Q: The target is adenylate kinase from Verrucomicrobiota: MNQLRSLNIEHVSLAELIRQEISRGSSLGSTVERTLRQESLLSDETSIALARRWFWSRKPDAGFALTGFPATLLQAKVFDEWLDARDENLTGVIAAADSSESLVEHYRTLGLLLEGEALSAA

The starting antibody Fv, with its heavy (HC) and light (LC) chains each numbered sequentially, is: VH: QVQLVQSGAEVKKPGASVKVSCKASGYTFDLMFIHWVRQAPGQGLEWMGRISLSIGKIKYAPRLQDRVTMTRDTSTSTVYMELSSLRSEDTAVYYCARRGGGAGAMEYWGQGTTVTVSS VL: DVVMTQSPLSLPVTLGQPASISCKSSQSLEDEYRERALNWFQQRPGQSPRRLIYEASNRDSGVPDRFSGSGSGTDFTLKISRVEAEDVGVYYCMQHWQFPLTFGQGTRLEIK

Co-folded model of the target and the binder:
Amino acid sequence: MNQLRSLNIEHVSLAELIRQEISRGSSLGSTVERTLRQESLLSDETSIALARRWFWSRKPDAGFALTGFPATLLQAKVFDEWLDARDENLTGVIAAADSSESLVEHYRTLGLLLEGEALSAA
Amino acid sequence: QVQLVQSGAEVKKPGASVKVSCKASGYTFDLMFIHWVRQAPGQGLEWMGRISLSIGKIKYAPRLQDRVTMTRDTSTSTVYMELSSLRSEDTAVYYCARRGGGAGAMEYWGQGTTVTVSS
Amino acid sequence: DVVMTQSPLSLPVTLGQPASISCKSSQSLEDEYRERALNWFQQRPGQSPRRLIYEASNRDSGVPDRFSGSGSGTDFTLKISRVEAEDVGVYYCMQHWQFPLTFGQGTRLEIK
Repeated sequence: MNQLRSLNIEHVSLAELIRQEISRGSSLGSTVERTLRQESLLSDETSIALARRWFWSRKPDAGFALTGFPATLLQAKVFDEWLDARDENLTGVIAAADSSESLVEHYRTLGLLLEGEALSAA
Repeated sequence: QVQLVQSGAEVKKPGASVKVSCKASGYTFDLMFIHWVRQAPGQGLEWMGRISLSIGKIKYAPRLQDRVTMTRDTSTSTVYMELSSLRSEDTAVYYCARRGGGAGAMEYWGQGTTVTVSS
Repeated sequence: DVVMTQSPLSLPVTLGQPASISCKSSQSLEDEYRERALNWFQQRPGQSPRRLIYEASNRDSGVPDRFSGSGSGTDFTLKISRVEAEDVGVYYCMQHWQFPLTFGQGTRLEIK
């Protein structure tokens, strides 16, 4: 389950941002579409570019639940800088099973990691 | 409503330290940064740094980073700013300020704490 | 550091007349994605600063509509359409584009 909390908040995924950028017909959208057609992973630079447009356009008084970004330590550090610039904190982070150890440890060190939040039929 | 209440005035000798408190109340204070800004007599505003009340993340102004320490106590919703090795130039009113629920920094300000450094 | 330069530093104004305060930054406070990272504050005599304008042009709640902010890039302006006695004080611009956050020197508005 990739949700932070049940709140009245904007739900956003990197996949949705990709679709929006492709439909916009931008050069970034063309690069992303080509990369996905080749079944390649998006670079940090590309993922950051996709998330940047959303981040700076969002309403400042709305919360969000974001999935698929950040996916690497570099992306997380860039995201930290954006949050810092807007005087914001994350409430918590749920790591995907395949997240890198460095990414998971980054959020654990900040006290944000919600380990064991995966839904289990206990 | 959002309020920031600071500790009272202080008189210190050069070389001492001062610790100013800022108690936050109001909605969503757990998710907000508290900034510290000072103002010497007859002078403008100088940003000193900020601290996250919820997770303790800090940024200091480079000019002051060797002498300023910011801490928090989440159980009392209070942040602290400690300035060490005081000089007469540190005589100022010290303000805490925070973002509101909307956009931008420093919507809400504390009443200020006067710190006087004299021999 | 981003240097913020205000002018004039002293602004005597006749009641009822307009006032205009300039704020210039040493680098752009916006880009293709980020809105203008510039706030205006008012400090009345003996009081804490009060935010008037955020993101260059948005008035905070309770700020009279005679106050307006404008500008882009590196050049920003705060205008008061008709100065009232309660407007006496010092006005500061502040950038929040990057750390450290920095203020202009302040503009002292006085009634002549």

A: All structures and binding outcomes here are computed predictions, not measurements.

Q: What does LC Phe99Leu do?

A: LC Phe99 rests against target Asp84. With leucine, predicted binding is weaker, and no reliable binding arrangement emerges. The smaller side chain probably cannot replace the ring's broad surface.

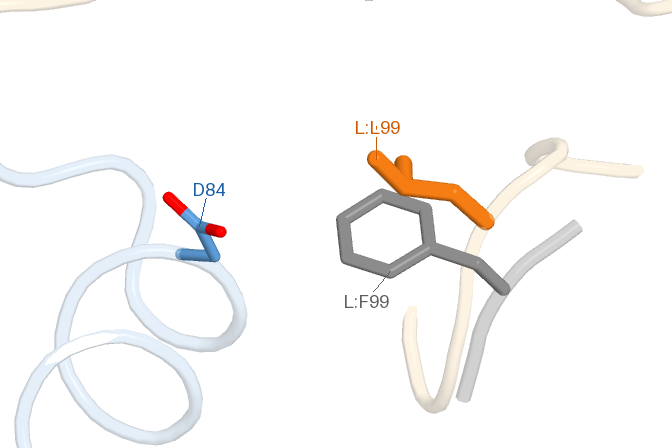
LC Phe99Leu beside target Asp84, with the old side chain gray, the new one orange and the target blue. The close-ups each come from a single predicted structure, whose polar contacts are dashed; a bond that most other predictions lack is treated as absent in the text.

Q: And HC Arg50His?

A: HC Arg50 forms salt bridges with target Asp84 and Asp87, and also packs against Asp84 and hydrogen-bonds to its backbone. The variant is predicted to bind better and becomes the baseline. Histidine keeps only the packing, but salt bridges appear from HC Lys59, HC Arg99 and LC Glu32 to target Glu81, Glu88 and Arg53, respectively. A shorter side chain may let the surrounding loops settle more favorably.

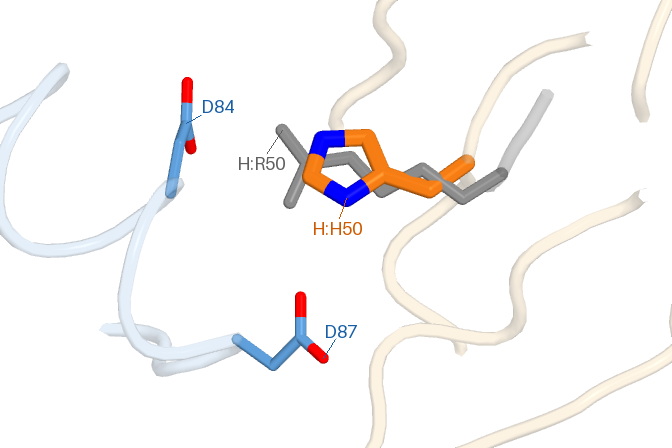
HC Arg50His with target Asp84 and Asp87.

Q: How does HC Phe33Tyr fare?

A: HC Phe33 lies against target Asp84, Asp87, Glu88 and Asn89. Predicted binding is about the same, so phenylalanine stays. Tyrosine hydrogen-bonds to Asp84 and packs against the others, but the HC His50 contact and the HC Lys59 and LC Glu32 salt bridges disappear, perhaps cancelling the gain.

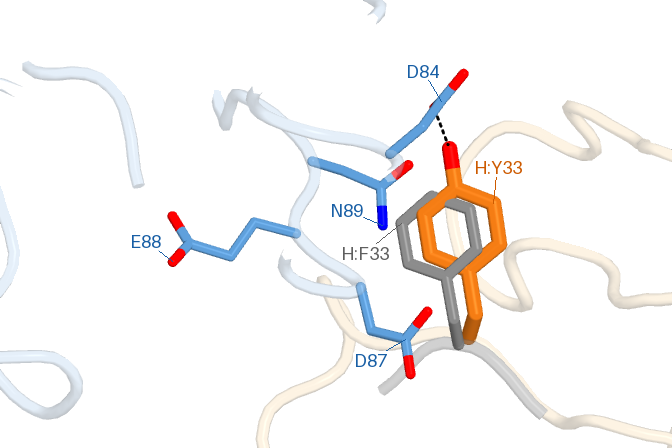
HC Phe33Tyr among target Asp84, Asp87, Glu88 and Asn89.

Q: What about HC Phe33Ser?

A: This removes the ring from that same patch. The variant ranks far lower and has no dependable placement on the target. Since tyrosine is tolerated, the position seems to need a large aromatic surface.

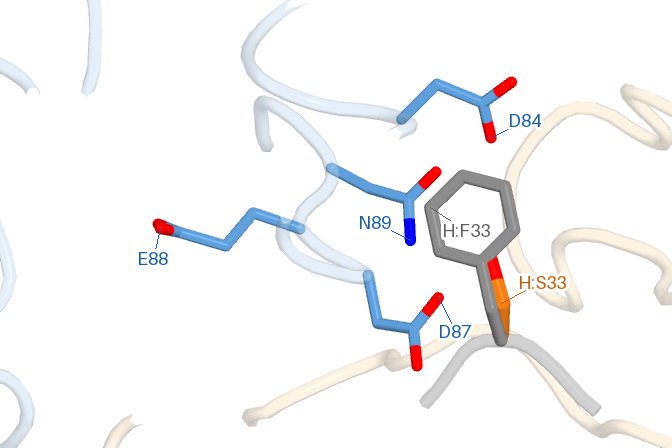
HC Phe33Ser among target Asp84, Asp87, Glu88 and Asn89.

Q: What happens with HC Ala105Phe?

A: HC Ala105 only grazes target Asp87. The modelled interface improves, and the substitution is carried forward. Phenylalanine covers target Ala85, Arg86 and Asp87, where a helix runs into a loop, and HC Lys59 gains a salt bridge to target Asp84. Filling this space apparently outweighs the contacts lost by HC His50, Ser54 and Ile55.

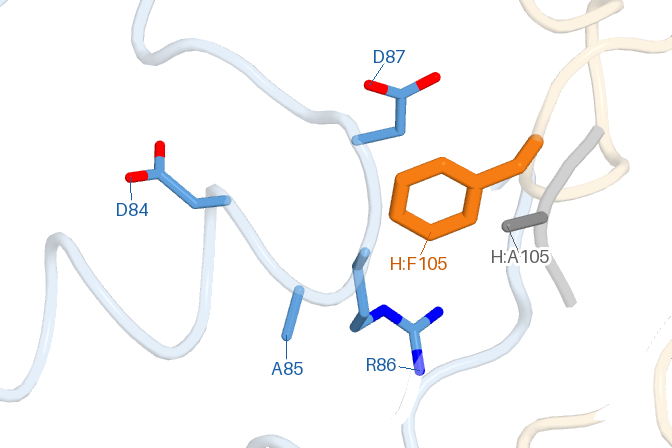
HC Ala105Phe with target Asp84, Ala85, Arg86 and Asp87.

Q: And LC His96Tyr?

A: LC His96 makes marginal contact with target Ala85. The ranking is essentially unchanged, and histidine stays. Tyrosine is just as peripheral, while HC Ile55 regains target Asn89 and HC Phe33 loses target Asp84, plausibly an even trade.

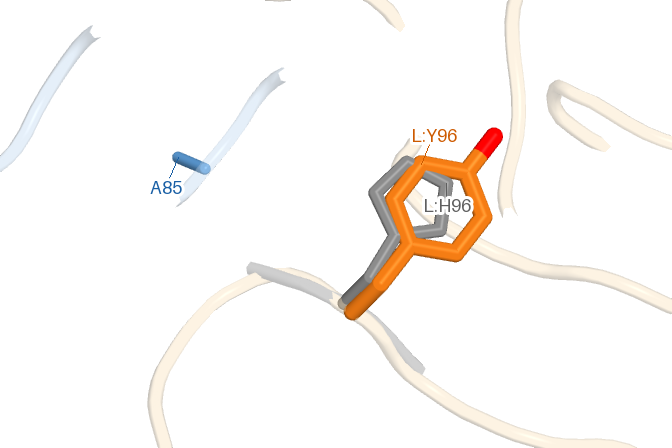
LC His96Tyr beside target Ala85.

Q: What does HC Ser52Asn do?

A: HC Ser52 hydrogen-bonds to target Asn89. Predicted binding is far weaker. Asparagine finds no lasting contact, and the antibody sits differently on the target. The original bond probably depends on serine's short reach.

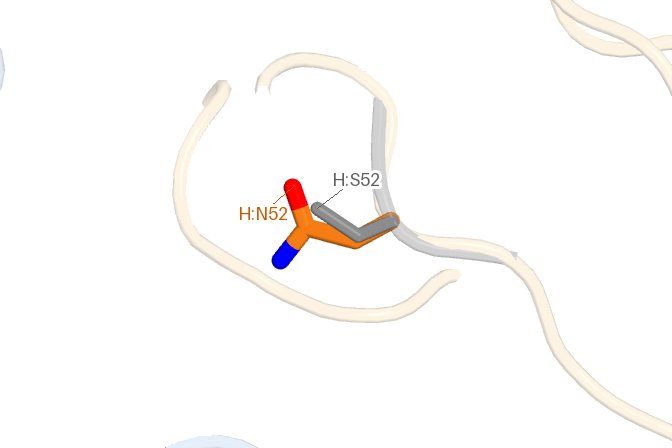
Close-up of HC Ser52Asn.

Q: How about HC Gly102Arg?

A: HC Gly102 brushes target Pro60 and Asp61. The variant ranks about level with the baseline and is not kept. Arginine only skims Pro60 and forms no salt bridge with Asp61, so its charge seems to go unused.

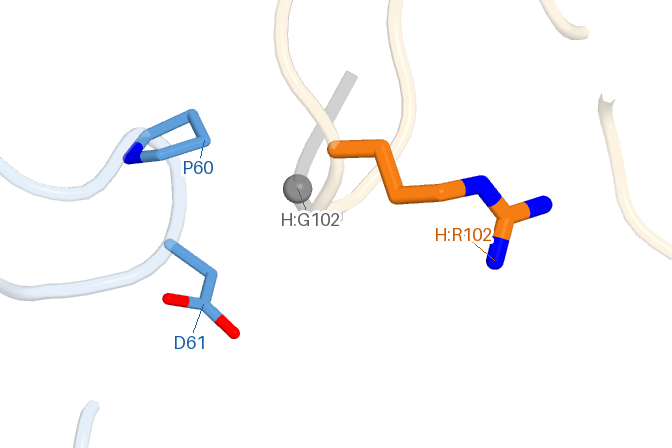
HC Gly102Arg near target Pro60 and Asp61.

Q: What follows from LC Tyr33Asn?

A: LC Tyr33 lies across Arg52, Arg53 and Trp56 on a target helix. The substitution is predicted to weaken binding. Asparagine hydrogen-bonds to Arg52 and the antibody shifts, suggesting that this bond cannot replace a ring spread over those large side chains.

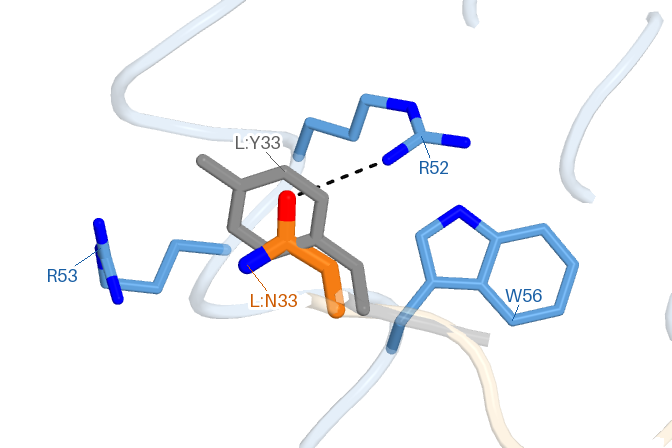
LC Tyr33Asn with target Arg52, Arg53 and Trp56.

Q: And HC Arg99Leu?

A: HC Arg99 hydrogen-bonds to the target backbone at Pro60, Arg86 and Asp87, packs against Asp87 and forms a salt bridge with Glu88. The variant is predicted to bind far worse, with no convincing bound structure. Leucine has neither the charge nor the side-chain hydrogen-bond donors, which likely explains the loss.

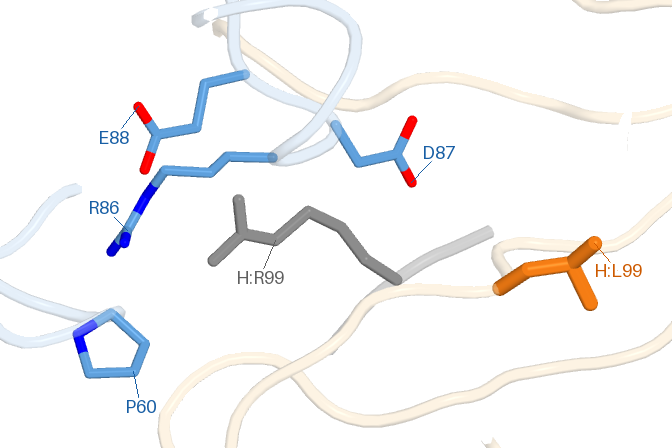
HC Arg99Leu with target Pro60, Arg86, Asp87 and Glu88.

Q: How does LC Arg34Gly compare?

A: LC Arg34 leans on target Trp56. Glycine ranks much lower and leaves the antibody's placement uncertain. It removes a long side chain suited to lying along an indole ring, and may also loosen the loop carrying LC Tyr33.

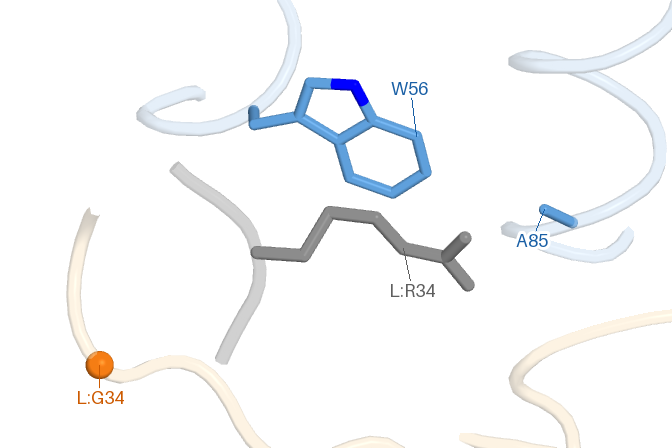
LC Arg34Gly with target Trp56 and Ala85.

Q: What about HC Arg98Trp?

A: HC Arg98 has no consistent contact with the target. Predicted binding is much weaker, and no trustworthy complex emerges. Contacts do not explain this, though bulky tryptophan might distort the base of the loop bearing HC Arg99 and Phe105.

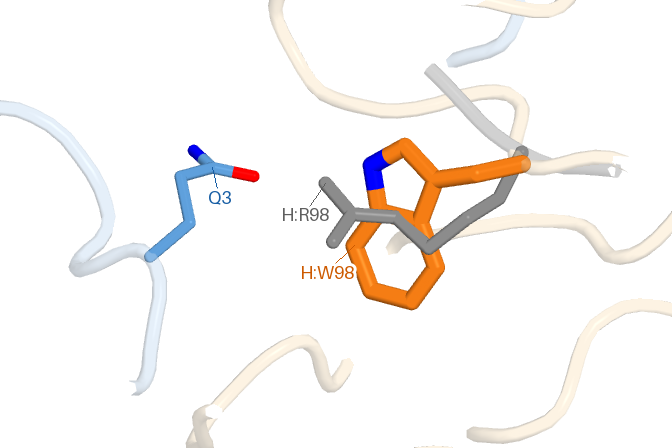
HC Arg98Trp with target Gln3.

Q: And HC Thr28Glu?

A: HC Thr28 also lacks a steady target partner. The variant ranks far below the baseline. Glutamate finds no partner either, yet the antibody docks differently. Local contacts offer no explanation, although added negative charge could be unfavorable near this acidic site.

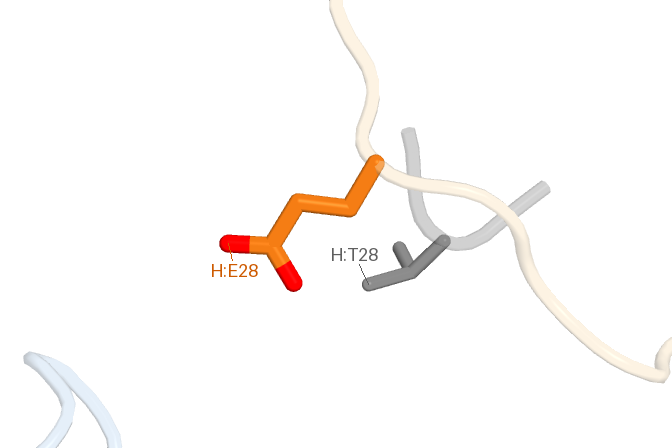
Close-up of HC Thr28Glu.

Q: What does HC Phe105Tyr do?

A: HC Phe105 covers target Ala85, Arg86 and Asp87. The modelled interface deteriorates, so phenylalanine stays. Tyrosine hydrogen-bonds to the target backbone at Asp84 and Ala85 but loses the Arg86 packing, while HC Phe33 loses Asp84. Accommodating the hydroxyl may pull the ring from its better position.

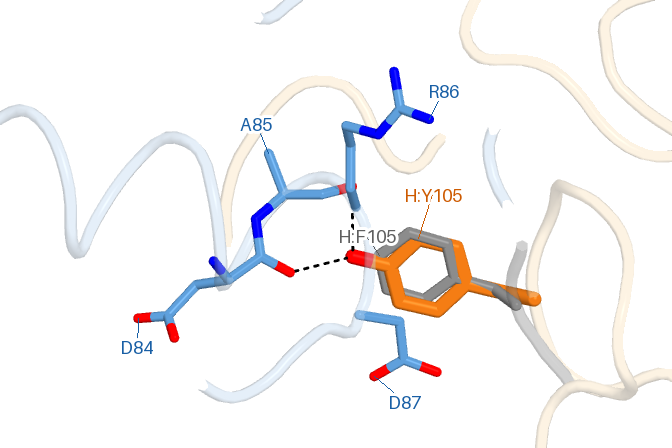
HC Phe105Tyr with target Asp84, Ala85, Arg86 and Asp87.

Q: How does HC Asp30Gly fare?

A: HC Asp30 makes no stable target contact. The substitution is predicted to strengthen binding and joins the baseline. Glycine makes none either, but HC Ile55 packs against target Asn89, HC Gly56 forms a backbone-to-backbone hydrogen bond with target Leu110, and HC Lys57 pairs with target Asp80. The effect looks indirect, perhaps through greater backbone freedom or less negative charge.

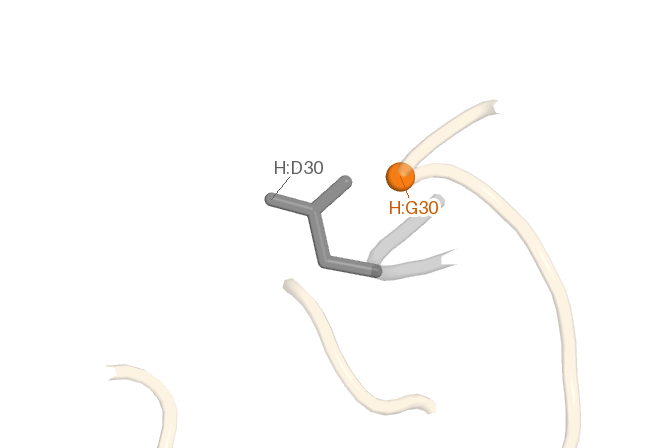
Close-up of HC Asp30Gly.

Q: What happens with HC Lys57His?

A: HC Lys57 forms salt bridges with target Asp80 and Asp84 and lies against Asp80 and Leu110. The variant is predicted to bind worse. Histidine scarcely reaches Asp84, and the new HC Ile55 and Gly56 contacts vanish. Spanning these aspartates probably takes lysine's length and positive charge.

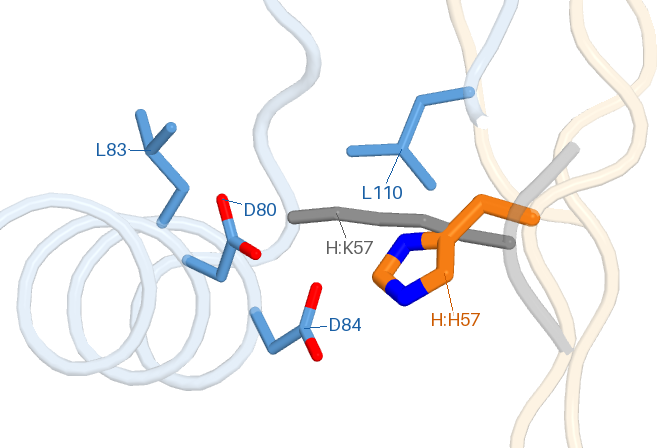
HC Lys57His with target Asp80, Leu83, Asp84 and Leu110.

Q: And HC Gly101Val?

A: HC Gly101 lightly touches target Pro60 and Asp61. Valine ranks lower, so glycine stays. The local contacts remain faint. HC Arg99 gains a salt bridge to target Glu88, but HC Ile55 and Gly56 lose their contacts with target Asn89 and Leu110, and HC Lys57 stops packing against target Asp80. The branched side chain may alter the loop enough to disturb these distant contacts.

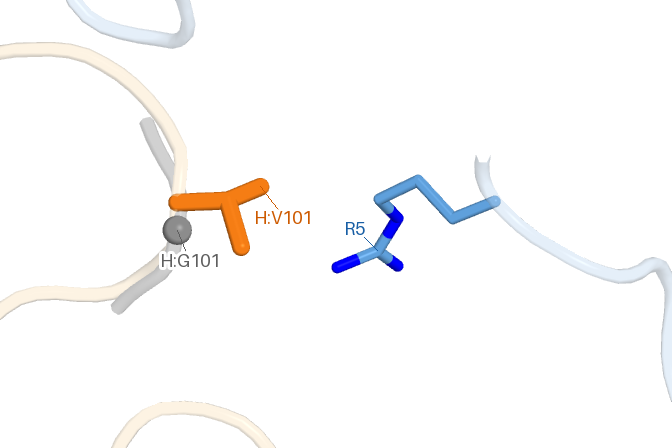
HC Gly101Val with target Arg5.

Q: Which design ranks highest overall?

A: The one combining HC Arg50His, Ala105Phe and Asp30Gly. It is predicted to bind far better than the start, and its interface is modelled with confidence. Its sequence is: VH: QVQLVQSGAEVKKPGASVKVSCKASGYTFGLMFIHWVRQAPGQGLEWMGHISLSIGKIKYAPRLQDRVTMTRDTSTSTVYMELSSLRSEDTAVYYCARRGGGAGFMEYWGQGTTVTVSS VL: DVVMTQSPLSLPVTLGQPASISCKSSQSLEDEYRERALNWFQQRPGQSPRRLIYEASNRDSGVPDRFSGSGSGTDFTLKISRVEAEDVGVYYCMQHWQFPLTFGQGTRLEIK

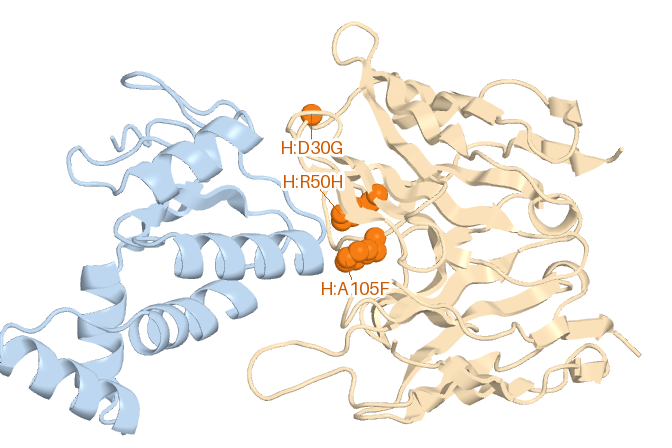
The whole final complex, with the target pale blue, the antibody pale orange and side chains differing from the start as orange spheres.

Q: What does this target want from a binder?

A: The predictions favor aromatic packing and well-placed positive charge around the target's acidic stretch from Asp80 to Asn89. HC Phe33, HC Phe105 and LC Phe99 supply the rings. HC Lys57 pairs with target Asp80 and Asp84, HC Lys59 with Asp84, and HC Arg99 bonds to the backbone of target Arg86 and Asp87. Charge alone is not enough, since histidine outranks arginine at HC position 50 and arginine adds nothing at HC position 102.

Compact polar residues complete this patch, with HC His35 bonding to target Asp87 and HC Ser52 to target Asn89, while HC Ile55 and Gly56 extend the interface to target Leu112 and Leu110. On the target helix bearing Arg52, Arg53 and Trp56, the models favor the large side chains of LC Tyr33 and Arg34, accompanied by a salt bridge from LC Glu32.

The predictions argue against shrinking the contact rings, adding a hydroxyl to HC Phe105, enlarging HC Ser52 or Gly101, or shortening HC Lys57 or Arg99. Residues outside the contact surface matter too: the models prefer glycine to aspartate at HC position 30, threonine to glutamate at HC position 28, and arginine to tryptophan at HC position 98.